The target is an NAD(P)-binding domain-containing protein from Helicobacter pylori.

Target sequence: MEILQFIGYGNMAQAILEGAHEILSKRFILEVTGRNPEKIAPFLQEKNIQAQIVPYKDAIDIHQKFVFLLFKPYNLKDFNYQGQAKSVLSALAGVGFEALSNAINSLHYLKCMPNIASKFAL

Starting nanobody, numbered sequentially along the chain: EVQLVESGGGLVQAGESLRLSCAASGSLSSNYQAGWYRQPPGKQREGVAAINSDGYPLYAESVKGRFAISKANAKNTVYLQMNSLRPEDTAVYYCKVFSGGVAYWGQGTQVTVSS

The two are predicted to dock like this:
Amino acid sequence: MEILQFIGYGNMAQAILEGAHEILSKRFILEVTGRNPEKIAPFLQEKNIQAQIVPYKDAIDIHQKFVFLLFKPYNLKDFNYQGQAKSVLSALAGVGFEALSNAINSLHYLKCMPNIASKFAL
Amino acid sequence: EVQLVESGGGLVQAGESLRLSCAASGSLSSNYQAGWYRQPPGKQREGVAAINSDGYPLYAESVKGRFAISKANAKNTVYLQMNSLRPEDTAVYYCKVFSGGVAYWGQGTQVTVSS
Repeated sequence: MEILQFIGYGNMAQAILEGAHEILSKRFILEVTGRNPEKIAPFLQEKNIQAQIVPYKDAIDIHQKFVFLLFKPYNLKDFNYQGQAKSVLSALAGVGFEALSNAINSLHYLKCMPNIASKFAL
Repeated sequence: EVQLVESGGGLVQAGESLRLSCAASGSLSSNYQAGWYRQPPGKQREGVAAINSDGYPLYAESVKGRFAISKANAKNTVYLQMNSLRPEDTAVYYCKVFSGGVAYWGQGTQVTVSS
């Protein structure tokens, strides 16, 4: 099964997980990471969501993952990344292909709206 | 100051092969990553193939089994072998190198596949 990595654990990540985790878990192993990803643990327990909380040390491991960018657009360059993602799915308003491709290495780059996450379910 | 120069593009018939090369001038980190992207006429640039620092390749589904990416680290050169070409492979092909946290892009080389 492929890995769907959520980089970000705020309101947007929680809304997507709450609305779509059952369908996403049929296709993906769900990971959540970020600067302090343990903060999502109470939400995951409360909603009975099966997602792995995966901290990082120096760089976020994105190798061969489907990477969902869910932090604020001005934080794009606040993270270091290692490896090469299969796809980067961006919900970052105002951030296009040039900015994404210069900041994070991936085979594919896709722009997503926050409400589009239910469409991944079906 | 890395500059990338693509070569090997051209006009071919469907079913034929081309080999694209991307030579980097300047110094690359030993763990650089590379990829090939293409922009078909009237469409957005899309990923074709990528290769990580360890030489592990990724391919777009549409090119799996037909294209092969490789790199020659001693020459700072990235290759794309394109076999069994189809008219839908027609595009400008761009080389990308990610080295030392910085992305570098080539100027692109045209590949045209006629039926």

All structures and effects described here were predicted by computation, not measured.

The I51V/Y59V/F98Y mutant was predicted to bind far worse than the starting design, the initial reference, and gave no reliable pose. The binder's Phe98, in CDR3, had packed against target Asn105, while Ile51 and Tyr59, in CDR2, only grazed the target. No single change could be blamed.

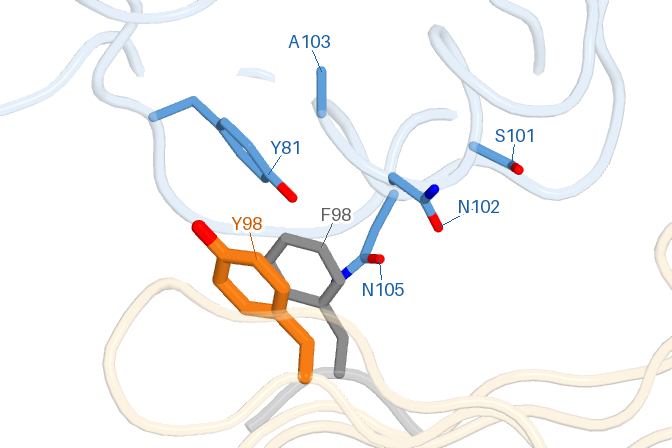
F98Y near target Asn102, Ala103 and Asn105, with the old side chain gray, the new one orange and the target's residues blue. Dashes in these pictures mark polar contacts in a single prediction; the text follows the consensus of the predictions, so the two can differ.

Per the model, Q33N/Y59M/F98Y probably lowered affinity sharply, leaving no dependable complex. The binder's Gln33, in CDR1, had hydrogen-bonded to target Asn105. Asparagine, one methylene shorter, may have fallen short, although this mutant also shared F98Y with the previous one.

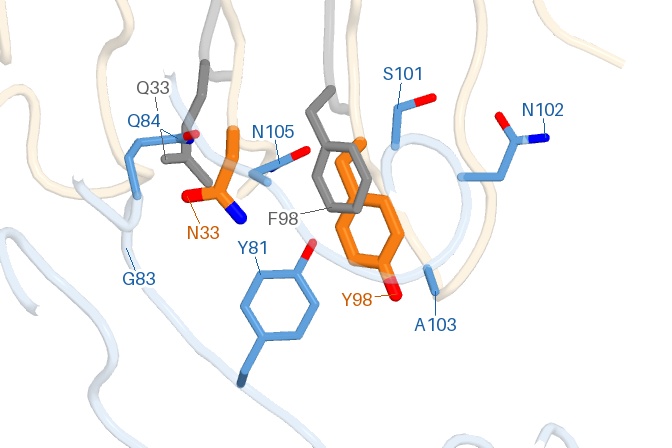
F98Y and Q33N near target Gly83, Gln84 and Asn105.

The model indicated that S30T/N31F/F98P likely diminished binding greatly, and it could not place the binder with confidence. Neither CDR1 residue had made a steady contact, so suspicion fell on proline, which removed the ring lying against target Asn105 and constrained the CDR3 backbone.

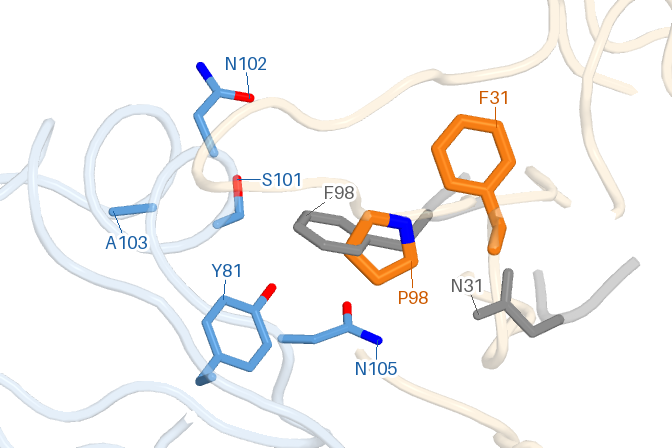
F98P and N31F, with target Asn102, Ala103 and Asn105.

The V102R mutant was predicted to bind better and became the reference. In CDR3, valine had made no lasting contact, and arginine merely brushed target Asn102. The binder's Lys96 also lost a hydrogen bond to the backbone of target Ser101, so the contacts did not explain the gain.

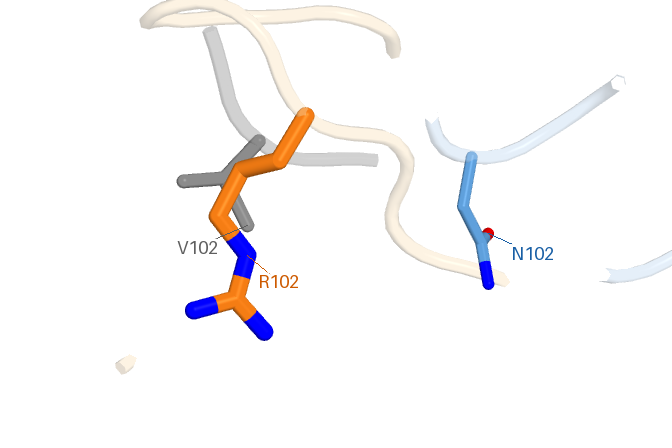
V102R beside target Asn102.

According to the model, L58V probably reduced affinity severely, and no credible pose remained. Leucine at this CDR2 position had rested against target Lys86. The shorter, β-branched valine presumably could not reach as far.

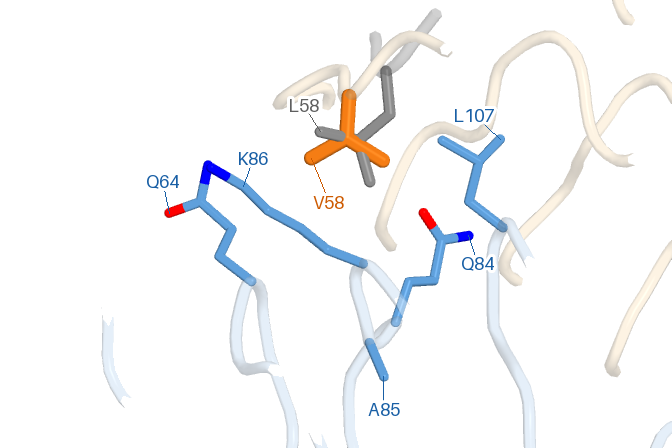
L58V near target Gln84, Lys86 and Leu107.

In the prediction, A50Q/Y59L likely weakened binding greatly. The binder's Ala50, in CDR2, had packed against target Leu107. Glutamine added hydrogen bonds to target Gln84 and Asn105 and to the backbone of Ser106 and Leu107, while Leu59, like the tyrosine before it, hardly met the target. More contacts did not mean a better design, perhaps because burying an amide in a space suited to a methyl group was costly.

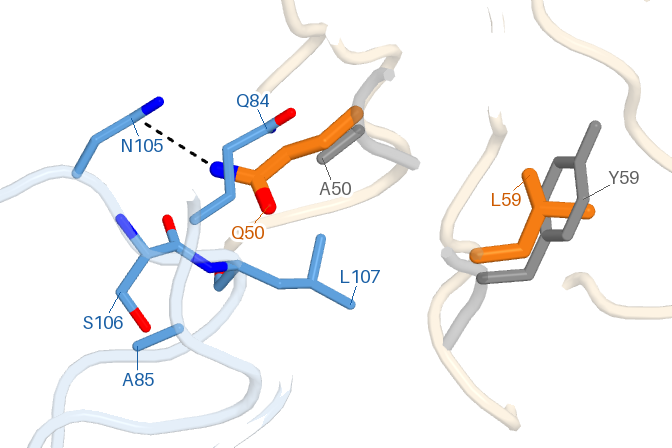
A50Q and Y59L near target Gln84, Asn105, Ser106 and Leu107.

For N31S/L58Q/S99D, the prediction was tighter binding, and this mutant became the reference. The binder's Gln58 preserved leucine's packing against target Lys86 and added hydrogen bonds to target Gln84 and the backbone of Ala85. A long side chain with a polar tip plausibly suited this loop. Binder positions 31 and 99 made no steady contact before or after, but their contributions were not separated.

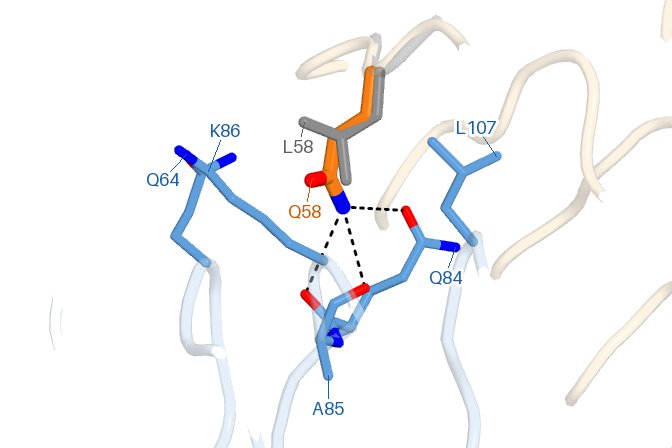
L58Q near target Gln84, Ala85 and Lys86.

Per the model, Q33D probably caused a large drop in affinity, with no trustworthy pose. The binder's Gln33 had hydrogen-bonded to target Asn105. Aspartate is shorter, charged and unable to donate a hydrogen bond, and any of these differences could have mattered.

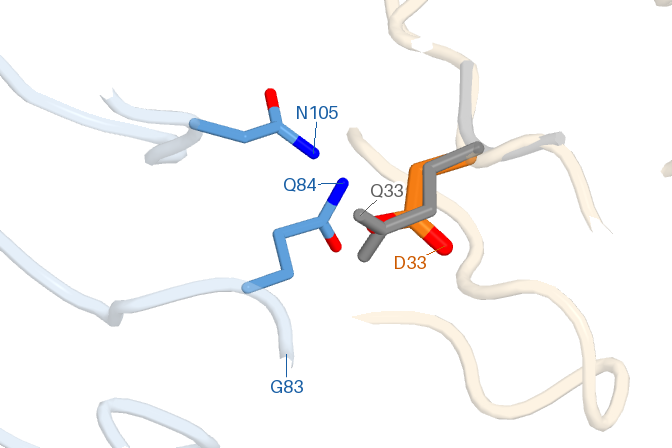
Q33D laid onto the reference pose, near target Gly83, Gln84 and Asn105.

The model suggested that Q33Y/Q58N/Y59I likely diminished binding. The binder's Tyr33 lay against target Gly83 and Gln84 instead of bonding to Asn105. Its Asn58 hydrogen-bonded to target Gln64 but gave up the contacts with Gln84, Ala85 and Lys86, while position 59 stayed peripheral. Losing either glutamine could have accounted for the decline.

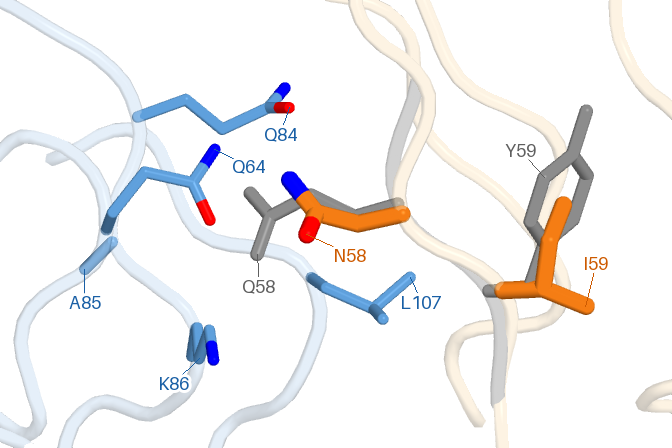
Q58N and Y59I near target Gln64, Gln84, Lys86 and Leu107.

The Q58Y/A103H mutant was predicted to bind much more weakly and could not be docked reliably. Rings replaced both the glutamine that had bonded to the target's Gln84 and Ala85 and the small CDR3 alanine that had sat against target Asn102. Crowding at either site was a possible cause.

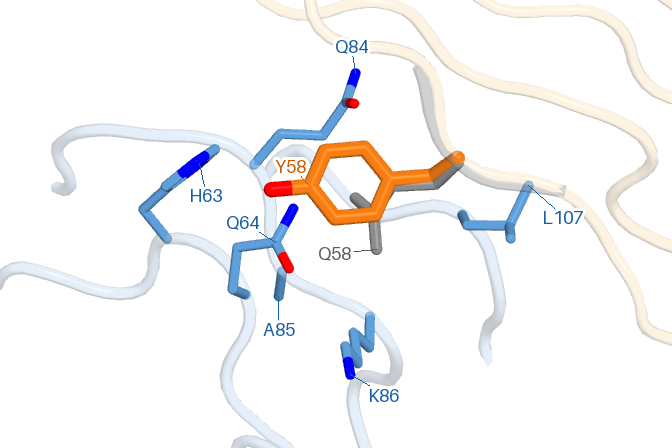
Q58Y laid onto the reference pose, near target Gln84, Ala85 and Lys86.

By the model's account, Y56F/K96L probably cut affinity steeply, and the pose became uncertain. The binder's Tyr56, in CDR2, had packed against target Gln64, and phenylalanine retained its ring. Leucine seemed the more disruptive change, since it could not reproduce the hydrogen bonds from Lys96, in CDR3, to target Asn105 and Tyr109.

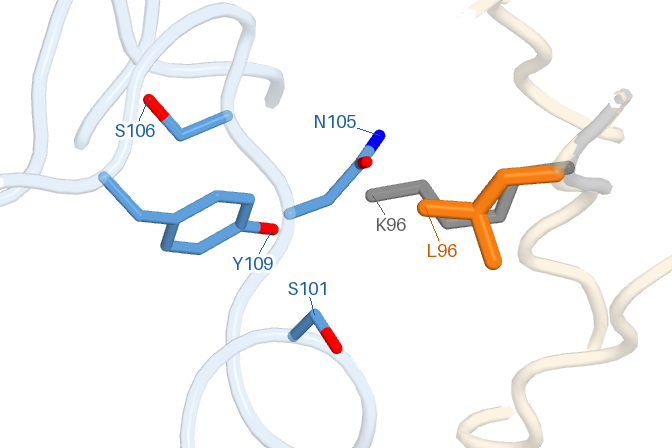
K96L laid onto the reference pose, near target Asn105 and Tyr109.

The calculation indicated that Q33T/K96S/A103Y likely impaired binding severely, with no convincing complex. Both binder side chains that had hydrogen-bonded to target Asn105 were shortened, and a bulky ring replaced the alanine beside target Asn102. These effects could not be disentangled.

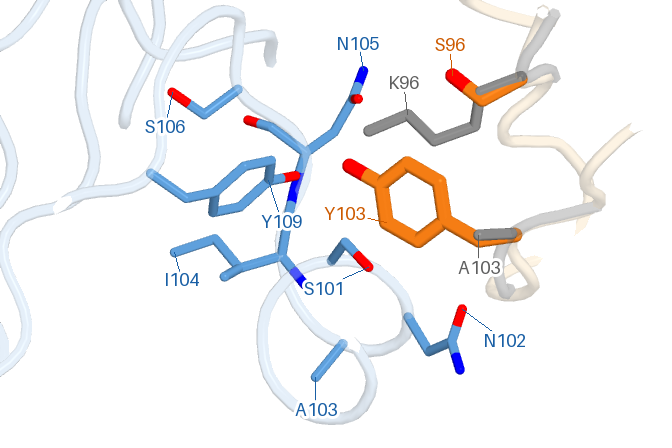
A103Y and K96S laid onto the reference pose, near target Asn102, Asn105 and Tyr109.

The K96T mutant was predicted to bind far worse and yielded no settled pose. This single change isolated the binder's lysine, which had bonded to target Asn105 and Tyr109. Threonine can also form hydrogen bonds, so the site apparently required lysine's reach, its charge or both.

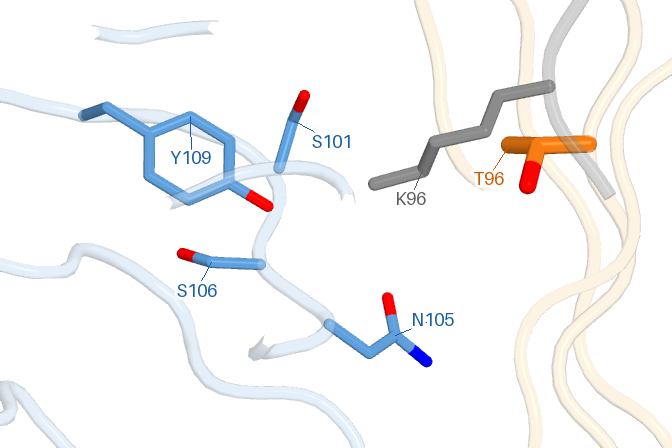
K96T near target Ser101, Asn105 and Tyr109.

Per the model, G101P/A103G probably lowered affinity greatly. In CDR3, proline only skimmed target Tyr81, Asn102 and Ala103, and glycine lost most of alanine's contact with target Asn102. New backbone hydrogen bonds formed to target Gly83 and Gln84, but the binder's Gln33 and Lys96 both let go of Asn105, and its Phe98 left target Ala103. Altered loop flexibility may have shifted the interface.

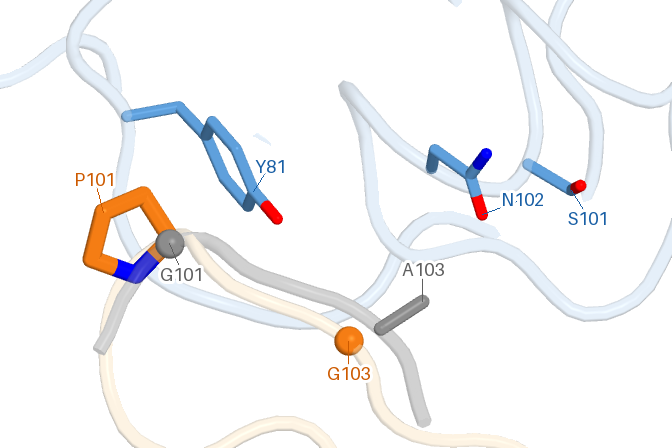
G101P and A103G near target Tyr81, Ser101 and Asn102.

From the model's results, I51Q likely diminished binding substantially. Both side chains made only glancing contact with target Gln84, and the binder's Lys96 regained its bond to the backbone of target Ser101. The contacts offered no explanation for the loss.

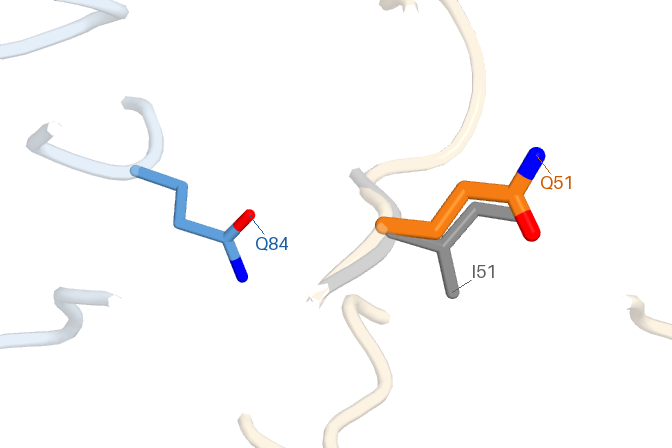
I51Q beside target Gln84.

For Y59W/K96D/F98V, the prediction was much weaker binding, without a reliable pose. Aspartate shortened the binder's link to target Asn105 and Tyr109 and reversed its charge, while valine removed the ring that had covered target Ala103, Ile104 and Asn105. Tryptophan added bulk at a marginal contact. The lysine's loss alone might have sufficed, given K96T.

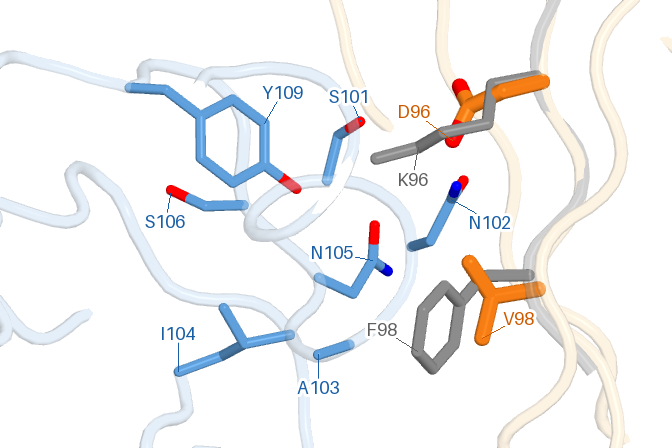
F98V and K96D laid onto the reference pose, near target Ala103, Ile104, Asn105 and Tyr109.

According to the model, I51R/Y56K/Y59T probably lowered affinity. The binder's Lys56 kept little of tyrosine's packing against target Gln64, and positions 51 and 59 remained at the fringe. Its Lys96 recovered the bond to target Ser101, but Ala50 lost contact with target Leu107, suggesting that CDR2 sat less snugly.

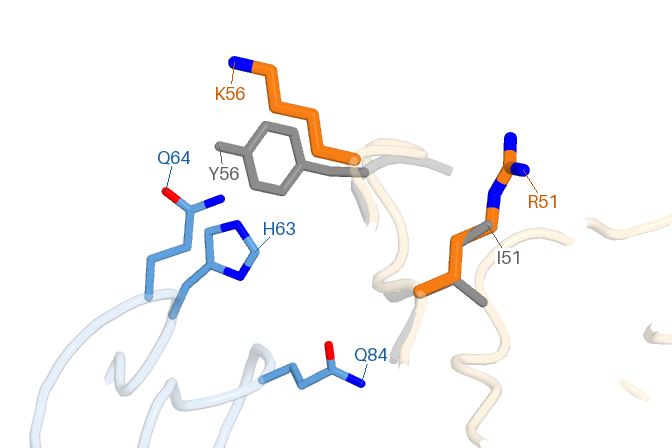
Y56K and I51R near target His63, Gln64 and Gln84.

The model indicated that N52D/Y56T likely enhanced binding, and both changes were kept. In the reference, the binder's Asn52, in CDR2, had simply packed against target His63. Aspartate formed a hydrogen bond there, as suits a carboxylate facing an imidazole donor, while Thr56 retained only slight contact with target Gln64. The binder's Gln33 gained a bond to the backbone of target Gly83, and Gln58 lost one to the side chain of target Gln84. Neither change was tested alone.

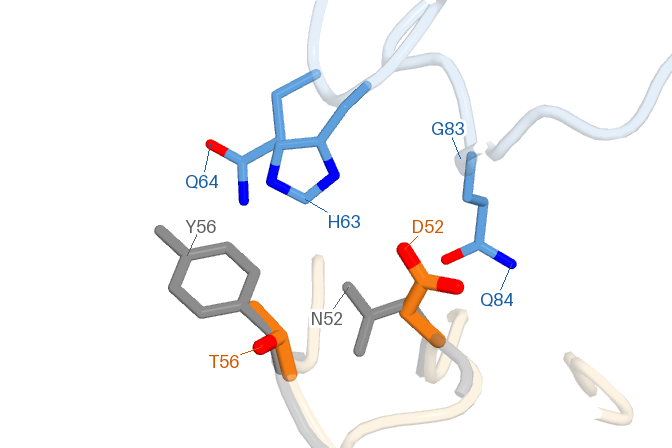
N52D and Y56T near target His63, Gln64, Gly83 and Gln84.

This mutant, N31S/N52D/Y56T/L58Q/S99D/V102R relative to the start, was the best overall. It had a confidently modelled interface and was predicted to bind far better than the starting design.

Final sequence: EVQLVESGGGLVQAGESLRLSCAASGSLSSSYQAGWYRQPPGKQREGVAAIDSDGTPQYAESVKGRFAISKANAKNTVYLQMNSLRPEDTAVYYCKVFDGGRAYWGQGTQVTVSS

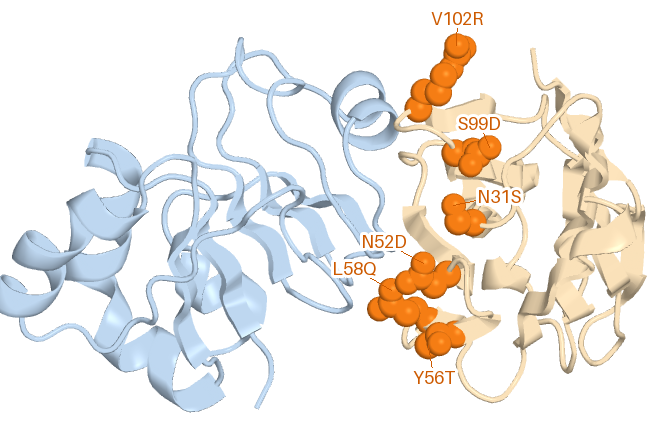
The final complex, with the target pale blue, the binder pale orange and the side chains that differ from the start as orange spheres.

The predictions favored long, polar side chains facing the target's loops. The binder's Gln33 and Lys96 converged on target Asn105, also reaching the Gly83 backbone and Tyr109, respectively, and each was supported by a single-change mutant. Binder Gln58, bonded to the backbone of target Gln84 and Ala85, and Asp52, bonded to target His63, were favored too, though each arrived with other changes.

Around these bonds, the best design kept the binder's aromatic Phe98 over target residues 103 to 105, its small Ala50 against target Gln84 and Leu107, and its small Ala103 against target Asn102. Framework residues that were never varied completed the interface, with Tyr37 bonded to the target's Ser106 backbone and Arg45 and Trp105 against target Phe97. Binder Arg102 helped without an evident reason, and position 56 did not need a ring.

The predictions argued against shortening binder positions 33, 58 or 96, replacing Ile51 or Phe98, or enlarging the two alanines, although the evidence on Phe98 and the alanines came only from combined changes. Extra hydrogen bonds alone were no guarantee of better predicted binding.